# Tuning an antibody against a hydrogenase maturation protease

The antibody covers a surface of helices, strands and connecting loops, rich in charged side chains, on an archaeal hydrogenase maturation protease. Every structure and effect described here is computed, not measured.

Target: MRIGIIGPGKLKKKEEIKKVAEILSKLDVEIVMTPDKKSTSEFFAKEYLEFGGQKVFIVVPLEDKEFGYSWVNLELGENINCISWRNQPERLNEECDVLISLGYSVGGLIEIGYSKWFKKKPVYILEEFVDSKLPEELEESLDLIYLKIDDLEDRLKDEK

Starting antibody Fv: VH: QVQLEQSGAEVKKPGSSVKVSCKASGPTGKYYQISWVRQAPGQGLEWMGRISPSSGYTNYAQKFQGRVTFTADKSTATSYMELRSLKSEDTAVYYCARSDAPLSSLTFGVWGLGTTVTVSS VL: DIVMTQSPLSLPVIPGEPASISCRSSQSLVRSGGTTYLDWYLQKPGQSPQLLIYLASNRFSGVPDRFSGSGSGTDFTLTISRVEAEDVGVYYCLQSLQSESLTFGGGTKLEIK

The two are predicted to dock like this:
């Protein structure tokens, strides 16, 4: 199973992020993400690798002429070229089986919204990282699963 | 290019210990791992374990658990393998090898030249 | 531990001819995300090992395109399309599926007839 990790640009809740990284590093999973420098996603990827996680795939637009990608930490994994930033949410969803949110951001909401077009793939929203649920109306179109970090391992094993 | 420079050959008596160094030279980055792999004369390769120099996190192969210690000094870009309670069966060439995350965290893209350790009475 | 079995133990070849080296694992090396944790290394006489193929089929930088890796699940093949004299040495497969317990195959010695 490949897990798409999404999170806010601001780094918060380091201990909670480390706990998720340690859990996922021990499972039969691989990670897909875009690790922006100094972000929650970058910190997660570093901790995942430190705990013995083996493979991170980086969705990054290597051909993007509009913005470039200089803020993405390419040292942390293998590139998957998504061509442009407008394609990045689609490619992330294409390359993963589930999404895990480590907090909300505009970019993260776009990535969550795209899950609709990928068989409504499960979107795990970890309660320690958010103040509230997404609007209830979205549940008709998305598969949103709210849970605690401590329940994550058992829940992922059931996703087989 | 990153190169791994290992300390020189050692001759040891049974029951003693040995500490082999592995110094990275060139642009090293932050997020890599060092594995230790040994090769007895005329034999294959045997993975001993790994260290993440940035955190000090280690894994030891079960065969060596309790006899080996890996350490790293980030300021000198040097990693160390100490093997204790040496036996004649520990006579081997000891390699350090580097992994970088873009390949895989346990794919060895760069190797040291090896350090020959001879354990004889 | 995952047992890695290589064959043949020794492979004499004529320069310019193809060669194939087999590696078999005691369990699947494919993670549920589709990545296969099998690498190939060459140890030339008197040298350190060097990476040839990583994650079953990816050629490492600087490795000639006559080297290719293939395989699925538990059966893996390293292919040399036309052997050259500099290809002499011992070839090892490595599994890294279990991050706490990496195991090499026993080696295949490629030698010139």
């Amino acid at each position: 199973m490949r897990i798409g990790i999404i999170g806010p640009g601001k780094l918060k809740k380091k201990e909670e992020i480390k706990k998720v990284a340690e859990i996922l590093s021990k499972l039969d999973v691989e990670i897909v993400m875009t690790p922006d420098k100094k972000s929650t996603s970058e910190f997660f990827a570093k901790e995942y690798l430190e705990f013995g996680g083996q493979k991170v795939f980086i969705v990054v637009p290597l051909e993007d002429k509009e913005f470039g990608y200089s803020w993405v930490n390419l040292e942390l994994g293998e590139n998957i070229n998504c061509i442009s930033w407008r394609n990045q949410p689609e490619r992330l969803n294409e390359e993963c089986d589930v999404l895990i949110s480590l907090g909300y951001s505009v970019g993260g909401l776009i990535e969550i919204g795209y899950s609709k077009w990928f068989k409504k793939k499960p979107v795990y929203i970890l309660e320690e990282f958010v103040d509230s649920k997404l609007p209830e109306e979205l549940e008709e179109s998305l598969d949103l699963i709210y849970l605690k970090i401590d329940d994550l391992e058992d829940r992922l094993k059931d996703e087989k | 290019q990153v190169q791994l420079e290992q300390s020189g050959a050692e001759v040891k008596k049974p029951g003693s210990s040995v500490k082999v160094s592995c110094k990275a030279s060139g642009p090293t980055g932050k997020y890599y791992q060092i594995s230790w792999v040994r090769q007895a004369p005329g034999q294959g390769l045997e993975w001993m374990g790994r260290i993440s120099p940035s955190s000090g996190y280690t894994n030891y192969a079960q065969k060596f658990q309790g006899r080996v210690t890996f350490t790293a000094d980030k300021s000198t870009a040097t990693s160390y393998m100490e093997l204790r309670s040496l036996k004649s069966e520990d006579t081997a060439v000891y390699y350090c090898a580097r992994s970088d995350a873009p390949l895989s965290s346990l794919t060895f893209g760069v190797w040291g030249l090896g350090t020959t350790v001879t354990v004889s009475s | 531990d995952i047992v890695m079995t290589q064959s043949p133990l020794s492979l004499p070849v004529i320069p310019g001819e193809p060669a194939s080296i087999s590696c078999r694992s005691s369990q699947s090396l494919v993670r549920s995300g589709g990545t296969t944790y099998l690498d190939w290394y060459l140890q030339k006489p008197g040298q350190s090992p060097q990476l040839l193929i990583y994650l079953a089929s990816n050629r490492f930088s600087g490795v000639p395109d006559r080297f290719s890796g293939s395989g699925s699940g538990t059966d893996f093949t390293l292919t040399i399309s036309r052997v050259e004299a500099e290809d002499v040495g011992v070839y090892y497969c490595l599994q890294s599926l279990q991050s706490e317990s990496l195991t090499f195959g026993g080696g295949t010695k490629l030698e010139i007839k």

Antibody residues are marked HC (heavy chain) or LC (light chain) and numbered sequentially along each chain; unmarked residues belong to the target. Each variant is built on and compared with the running best, initially the starting design.

## 1. Is HC Ser54Ala + HC Ser105Gly predicted to enhance affinity, reduce it or be neutral?

Result: Reduce it sharply. Originally, HC Ser54 in CDR-H2 hydrogen-bonds to Glu50, while HC Ser105 in CDR-H3 bonds to the backbone of Gly53 and Gln54. The variant has no reliable pose, and losing either hydroxyl could be responsible.

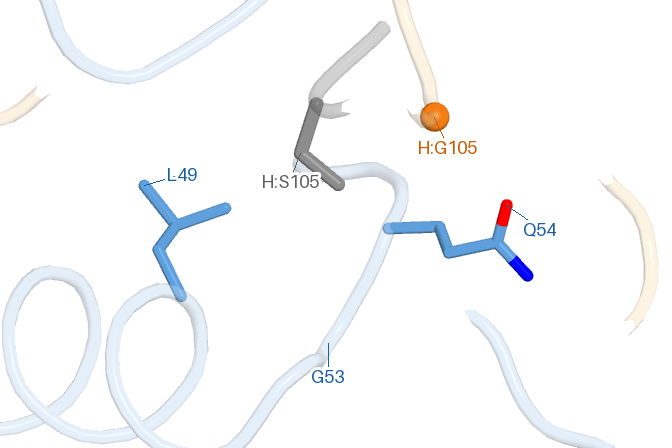
HC Ser105Gly, overlaid on the earlier pose near Leu49, Gly53 and Gln54, with the old side chain gray, the new orange and target residues blue. These views use one predicted model apiece and draw its polar contacts as dashes; the text goes by what most predictions agree on, which may be fewer bonds.

## 2. Is predicted binding lower or higher after LC Arg31Asn + LC Gly33Tyr?

Result: Far lower. In the starting CDR-L1, LC Arg31 forms a salt bridge with Asp28, and the LC Gly33 backbone bonds to Arg2. Lost charge or added bulk may be the trouble, but the variant cannot be placed with confidence.

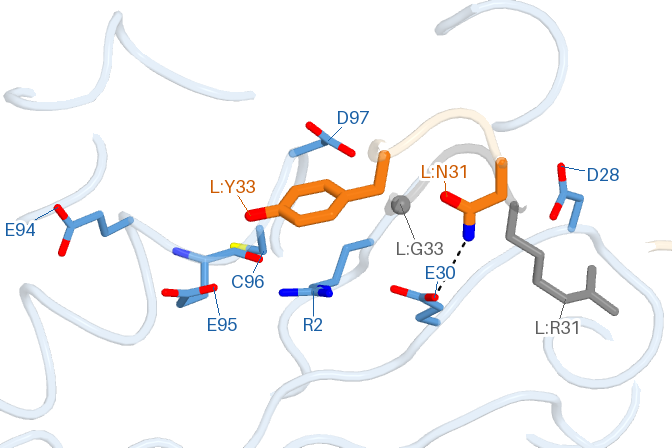
LC Arg31Asn + LC Gly33Tyr near Arg2, Asp28, Glu30 and Asp97.

## 3. Does HC Tyr57Leu + HC Ser105Ala weaken modelled binding?

Result: Yes, severely. The substitutions remove a CDR-H2 ring that rests against Glu50 and Phe51, along with the hydroxyl beside Gly53. No dependable pose emerges, and the two effects cannot be separated.

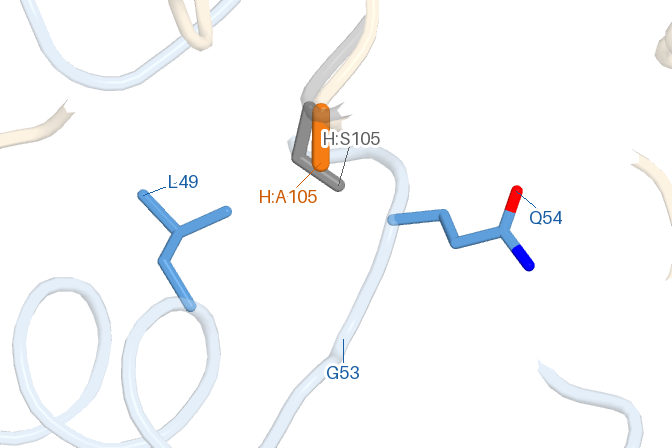
HC Ser105Ala near Leu49, Gly53 and Gln54.

## 4. Is binding expected to be worse or better with LC Ser32Tyr?

Result: Much worse. LC Ser32 nestles against Met1 and bonds to the backbone of Met1 and Asp28. This substitution alone leaves the pose uncertain, suggesting that a large ring does not fit beside the target's N-terminus.

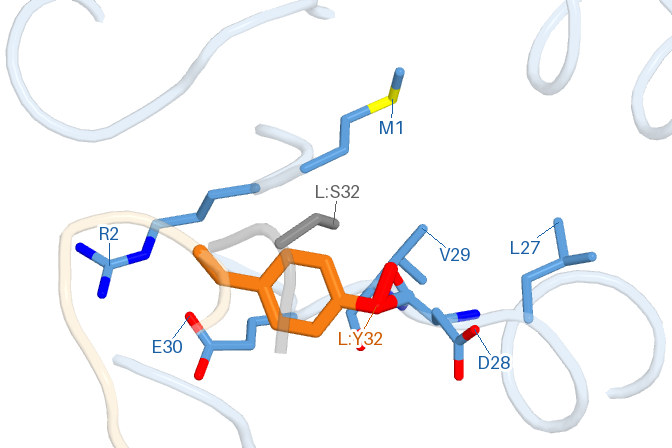
LC Ser32Tyr near Met1, Arg2 and Asp28.

## 5. Do the predictions support prioritizing HC Gly29Tyr + LC Arg31Ile?

Result: No, predicted binding falls steeply. HC Gly29 in CDR-H1 has no stable contact to lose, though it may shape its loop. Isoleucine cannot reproduce the salt bridge from LC Arg31 to Asp28. With no convincing pose, the cause stays open.

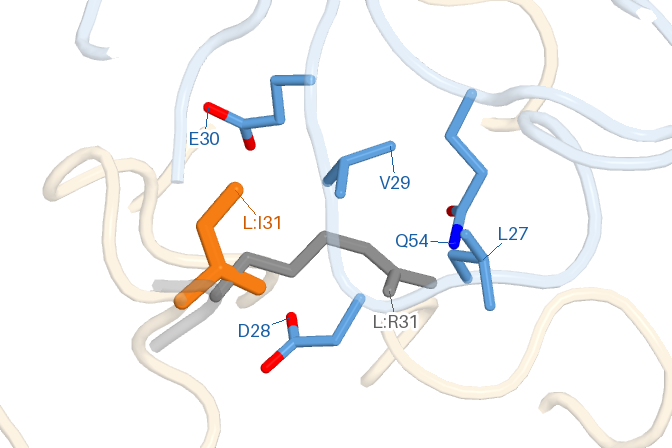
LC Arg31Ile, overlaid on the earlier pose near Asp28, Glu30 and Gln54.

## 6. How is predicted binding affected by HC Ser105Thr + LC Ser96Pro?

Result: Negatively. HC Thr105 keeps the hydrogen bonds to Gly53 and Gln54 but stops packing against Gln54. LC Pro96 in CDR-L3 retains its backbone bond to Gln54. Elsewhere, LC Ser32 loses bonds to Met1 and Asp28, so the light chain may sit differently.

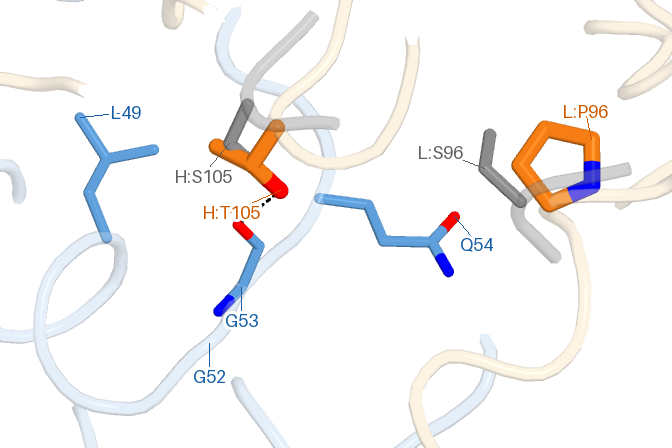
HC Ser105Thr + LC Ser96Pro near Gly53 and Gln54.

## 7. Is HC Leu106Tyr predicted to be affinity-enhancing, affinity-reducing or neutral?

Result: Affinity-enhancing, and it becomes the running best. Both leucine and tyrosine lie against Gln54 from this CDR-H3 position. A flat ring may suit the glutamine amide better, but the contacts do not clearly explain the gain.

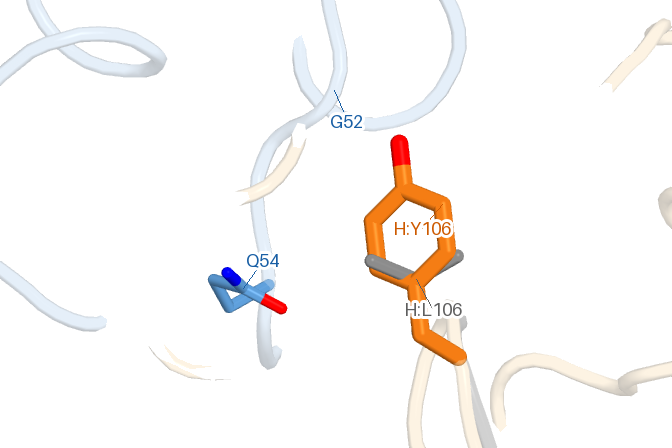
HC Leu106Tyr beside Gly52 and Gln54.

## 8. Is modelled binding lower or higher after HC Pro102Thr?

Result: Neither; it is essentially the same, and the running best stands. HC Pro102 in CDR-H3 touches Glu75 and Gly77 and makes a backbone bond to Lys55. Threonine keeps only the Glu75 contact, so the others appear dispensable.

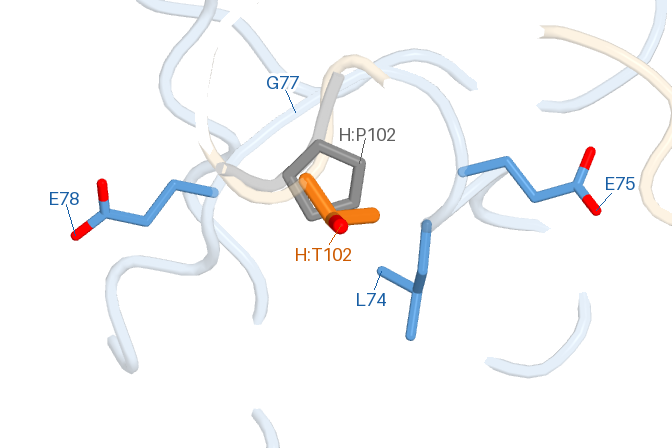
HC Pro102Thr near Glu75 and Gly77.

## 9. Does HC Pro102Leu + HC Ser105Ala weaken predicted binding?

Result: Yes, it does. HC Leu102 keeps only the Glu75 contact, just as threonine does. HC Ala105 preserves the backbone pairing with Gln54 but loses serine's side-chain bonds to the Gly53 and Gln54 backbone. The missing hydroxyl is the likelier cause, though it is not tested alone.

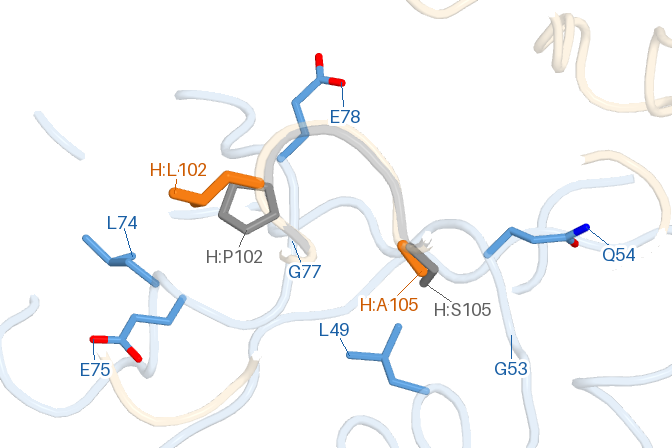
HC Pro102Leu + HC Ser105Ala near Gly53, Gln54, Glu75 and Gly77.

## 10. Is computed binding worse or better with LC Glu100Tyr + LC Leu102Pro?

Result: Better, and both substitutions join the running best. In CDR-L3, LC Glu100 only grazes Lys26. Tyrosine packs against Lys26, Phe51 and Gly52 and hydrogen-bonds to Ser25 and the Phe51 backbone, plausibly filling unused space. LC position 102 makes no lasting contact either way, but proline could contribute through loop shape.

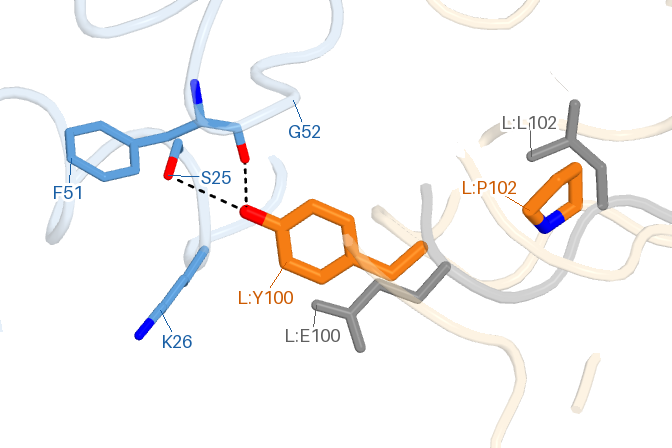
LC Glu100Tyr + LC Leu102Pro, with Ser25, Lys26, Phe51 and Gly52.

## 11. Is HC Ser52Val + LC Arg31Asn worth prioritizing on predicted binding?

Result: No, predicted binding falls. In CDR-H2, HC Val52 still touches Glu50 but lacks serine's bond to its backbone. LC Asn31 stays against Glu30 yet loses the bonds arginine now makes to Gln54 and the Asp28 backbone, perhaps because it is too short. Either loss could matter.

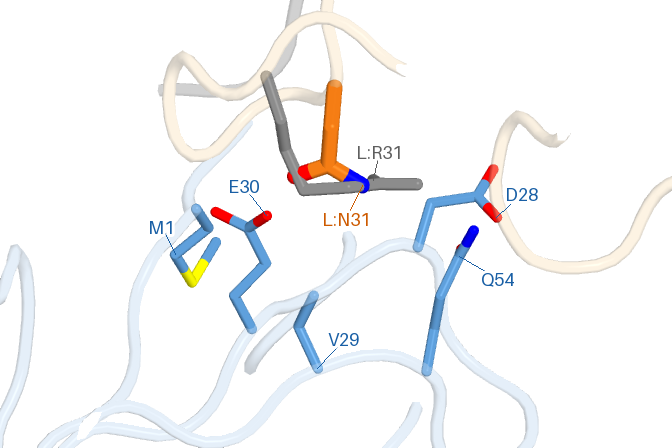
LC Arg31Asn near Asp28, Glu30 and Gln54.

## 12. How does HC Tyr31His + LC Arg31Asp affect expected binding?

Result: Very negatively. HC Tyr31 in CDR-H1 bonds to Lys46 and lies against Glu75 and Leu76, a span histidine may not cover. LC Asp31 would bring negative charge toward Asp28 and Glu30. Both explanations are tentative, since no trustworthy pose is found.

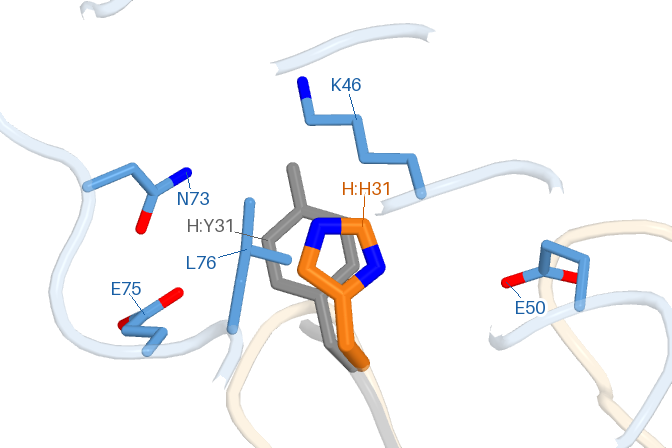
HC Tyr31His, overlaid on the earlier pose near Lys46, Glu75 and Leu76.

## 13. Is HC Ala101Ser + HC Pro102Leu predicted to enhance affinity, reduce it or be neutral?

Result: Neutral, so it is not carried forward. In CDR-H3, HC Ser101 stays against Leu49 and trades alanine's Leu76 contact for a bond to the Glu75 backbone. HC Leu102 touches Glu75 and Gly77 but loses the Lys55 bond. Gains and losses may cancel.

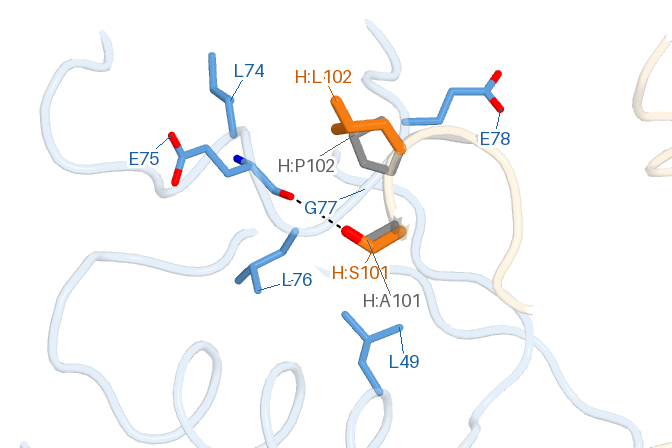
HC Ala101Ser + HC Pro102Leu near Leu49, Glu75, Leu76 and Gly77.

## 14. Is predicted binding lower or higher after LC Arg31Lys + LC Gly33Lys?

Result: Higher, and the pair is kept. LC Lys31 preserves arginine's bonds to Gln54 and the Asp28 backbone. Where LC Gly33 only brushes Arg2, lysine packs along Arg2, Glu95 and Cys96, bonds to the Glu94 backbone and forms a salt bridge with Asp97. Reaching this acidic patch probably helps, although neither substitution is isolated.

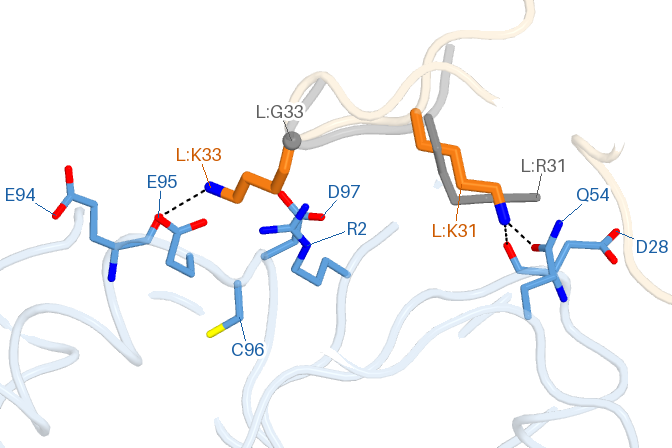
LC Arg31Lys + LC Gly33Lys near Arg2, Asp28, Gln54, Glu94 and Asp97.

## What does this target want from a binder?

The best design carries HC Leu106Tyr + LC Arg31Lys + LC Gly33Lys + LC Glu100Tyr + LC Leu102Pro. Its modelled interface is confident, and its predicted binding is far better than the starting design's.

Final design: VH: QVQLEQSGAEVKKPGSSVKVSCKASGPTGKYYQISWVRQAPGQGLEWMGRISPSSGYTNYAQKFQGRVTFTADKSTATSYMELRSLKSEDTAVYYCARSDAPLSSYTFGVWGLGTTVTVSS VL: DIVMTQSPLSLPVIPGEPASISCRSSQSLVKSKGTTYLDWYLQKPGQSPQLLIYLASNRFSGVPDRFSGSGSGTDFTLTISRVEAEDVGVYYCLQSLQSYSPTFGGGTKLEIK

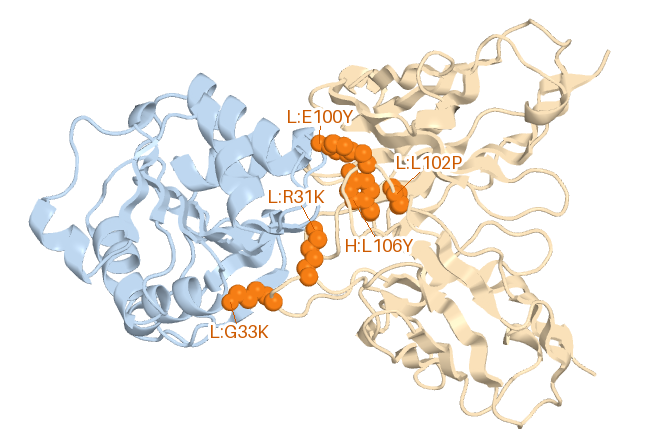
The final complex, with the target pale blue, the antibody pale orange and substituted side chains as orange spheres.

The predictions favor hydrogen bonding and close packing along the stretch from Glu50 to Lys55. Serines at HC 52, 54 and 105 supply small hydroxyls, while tyrosines at HC 31, 57 and 106 and LC 100 cover the surface on and around it. Of these, only HC Tyr106 is tested alone.

In CDR-L1, they favor long, positive side chains: arginine or lysine at LC 31, near Asp28 and Glu30, and lysine at LC 33, reaching Asp97. HC 101 and 102 appear tolerant of the substitutions tried.

They argue against a bulky ring at LC 32. They also disfavor replacing HC Ser105 or putting an uncharged or acidic residue at LC 31, although that evidence comes entirely from paired substitutions.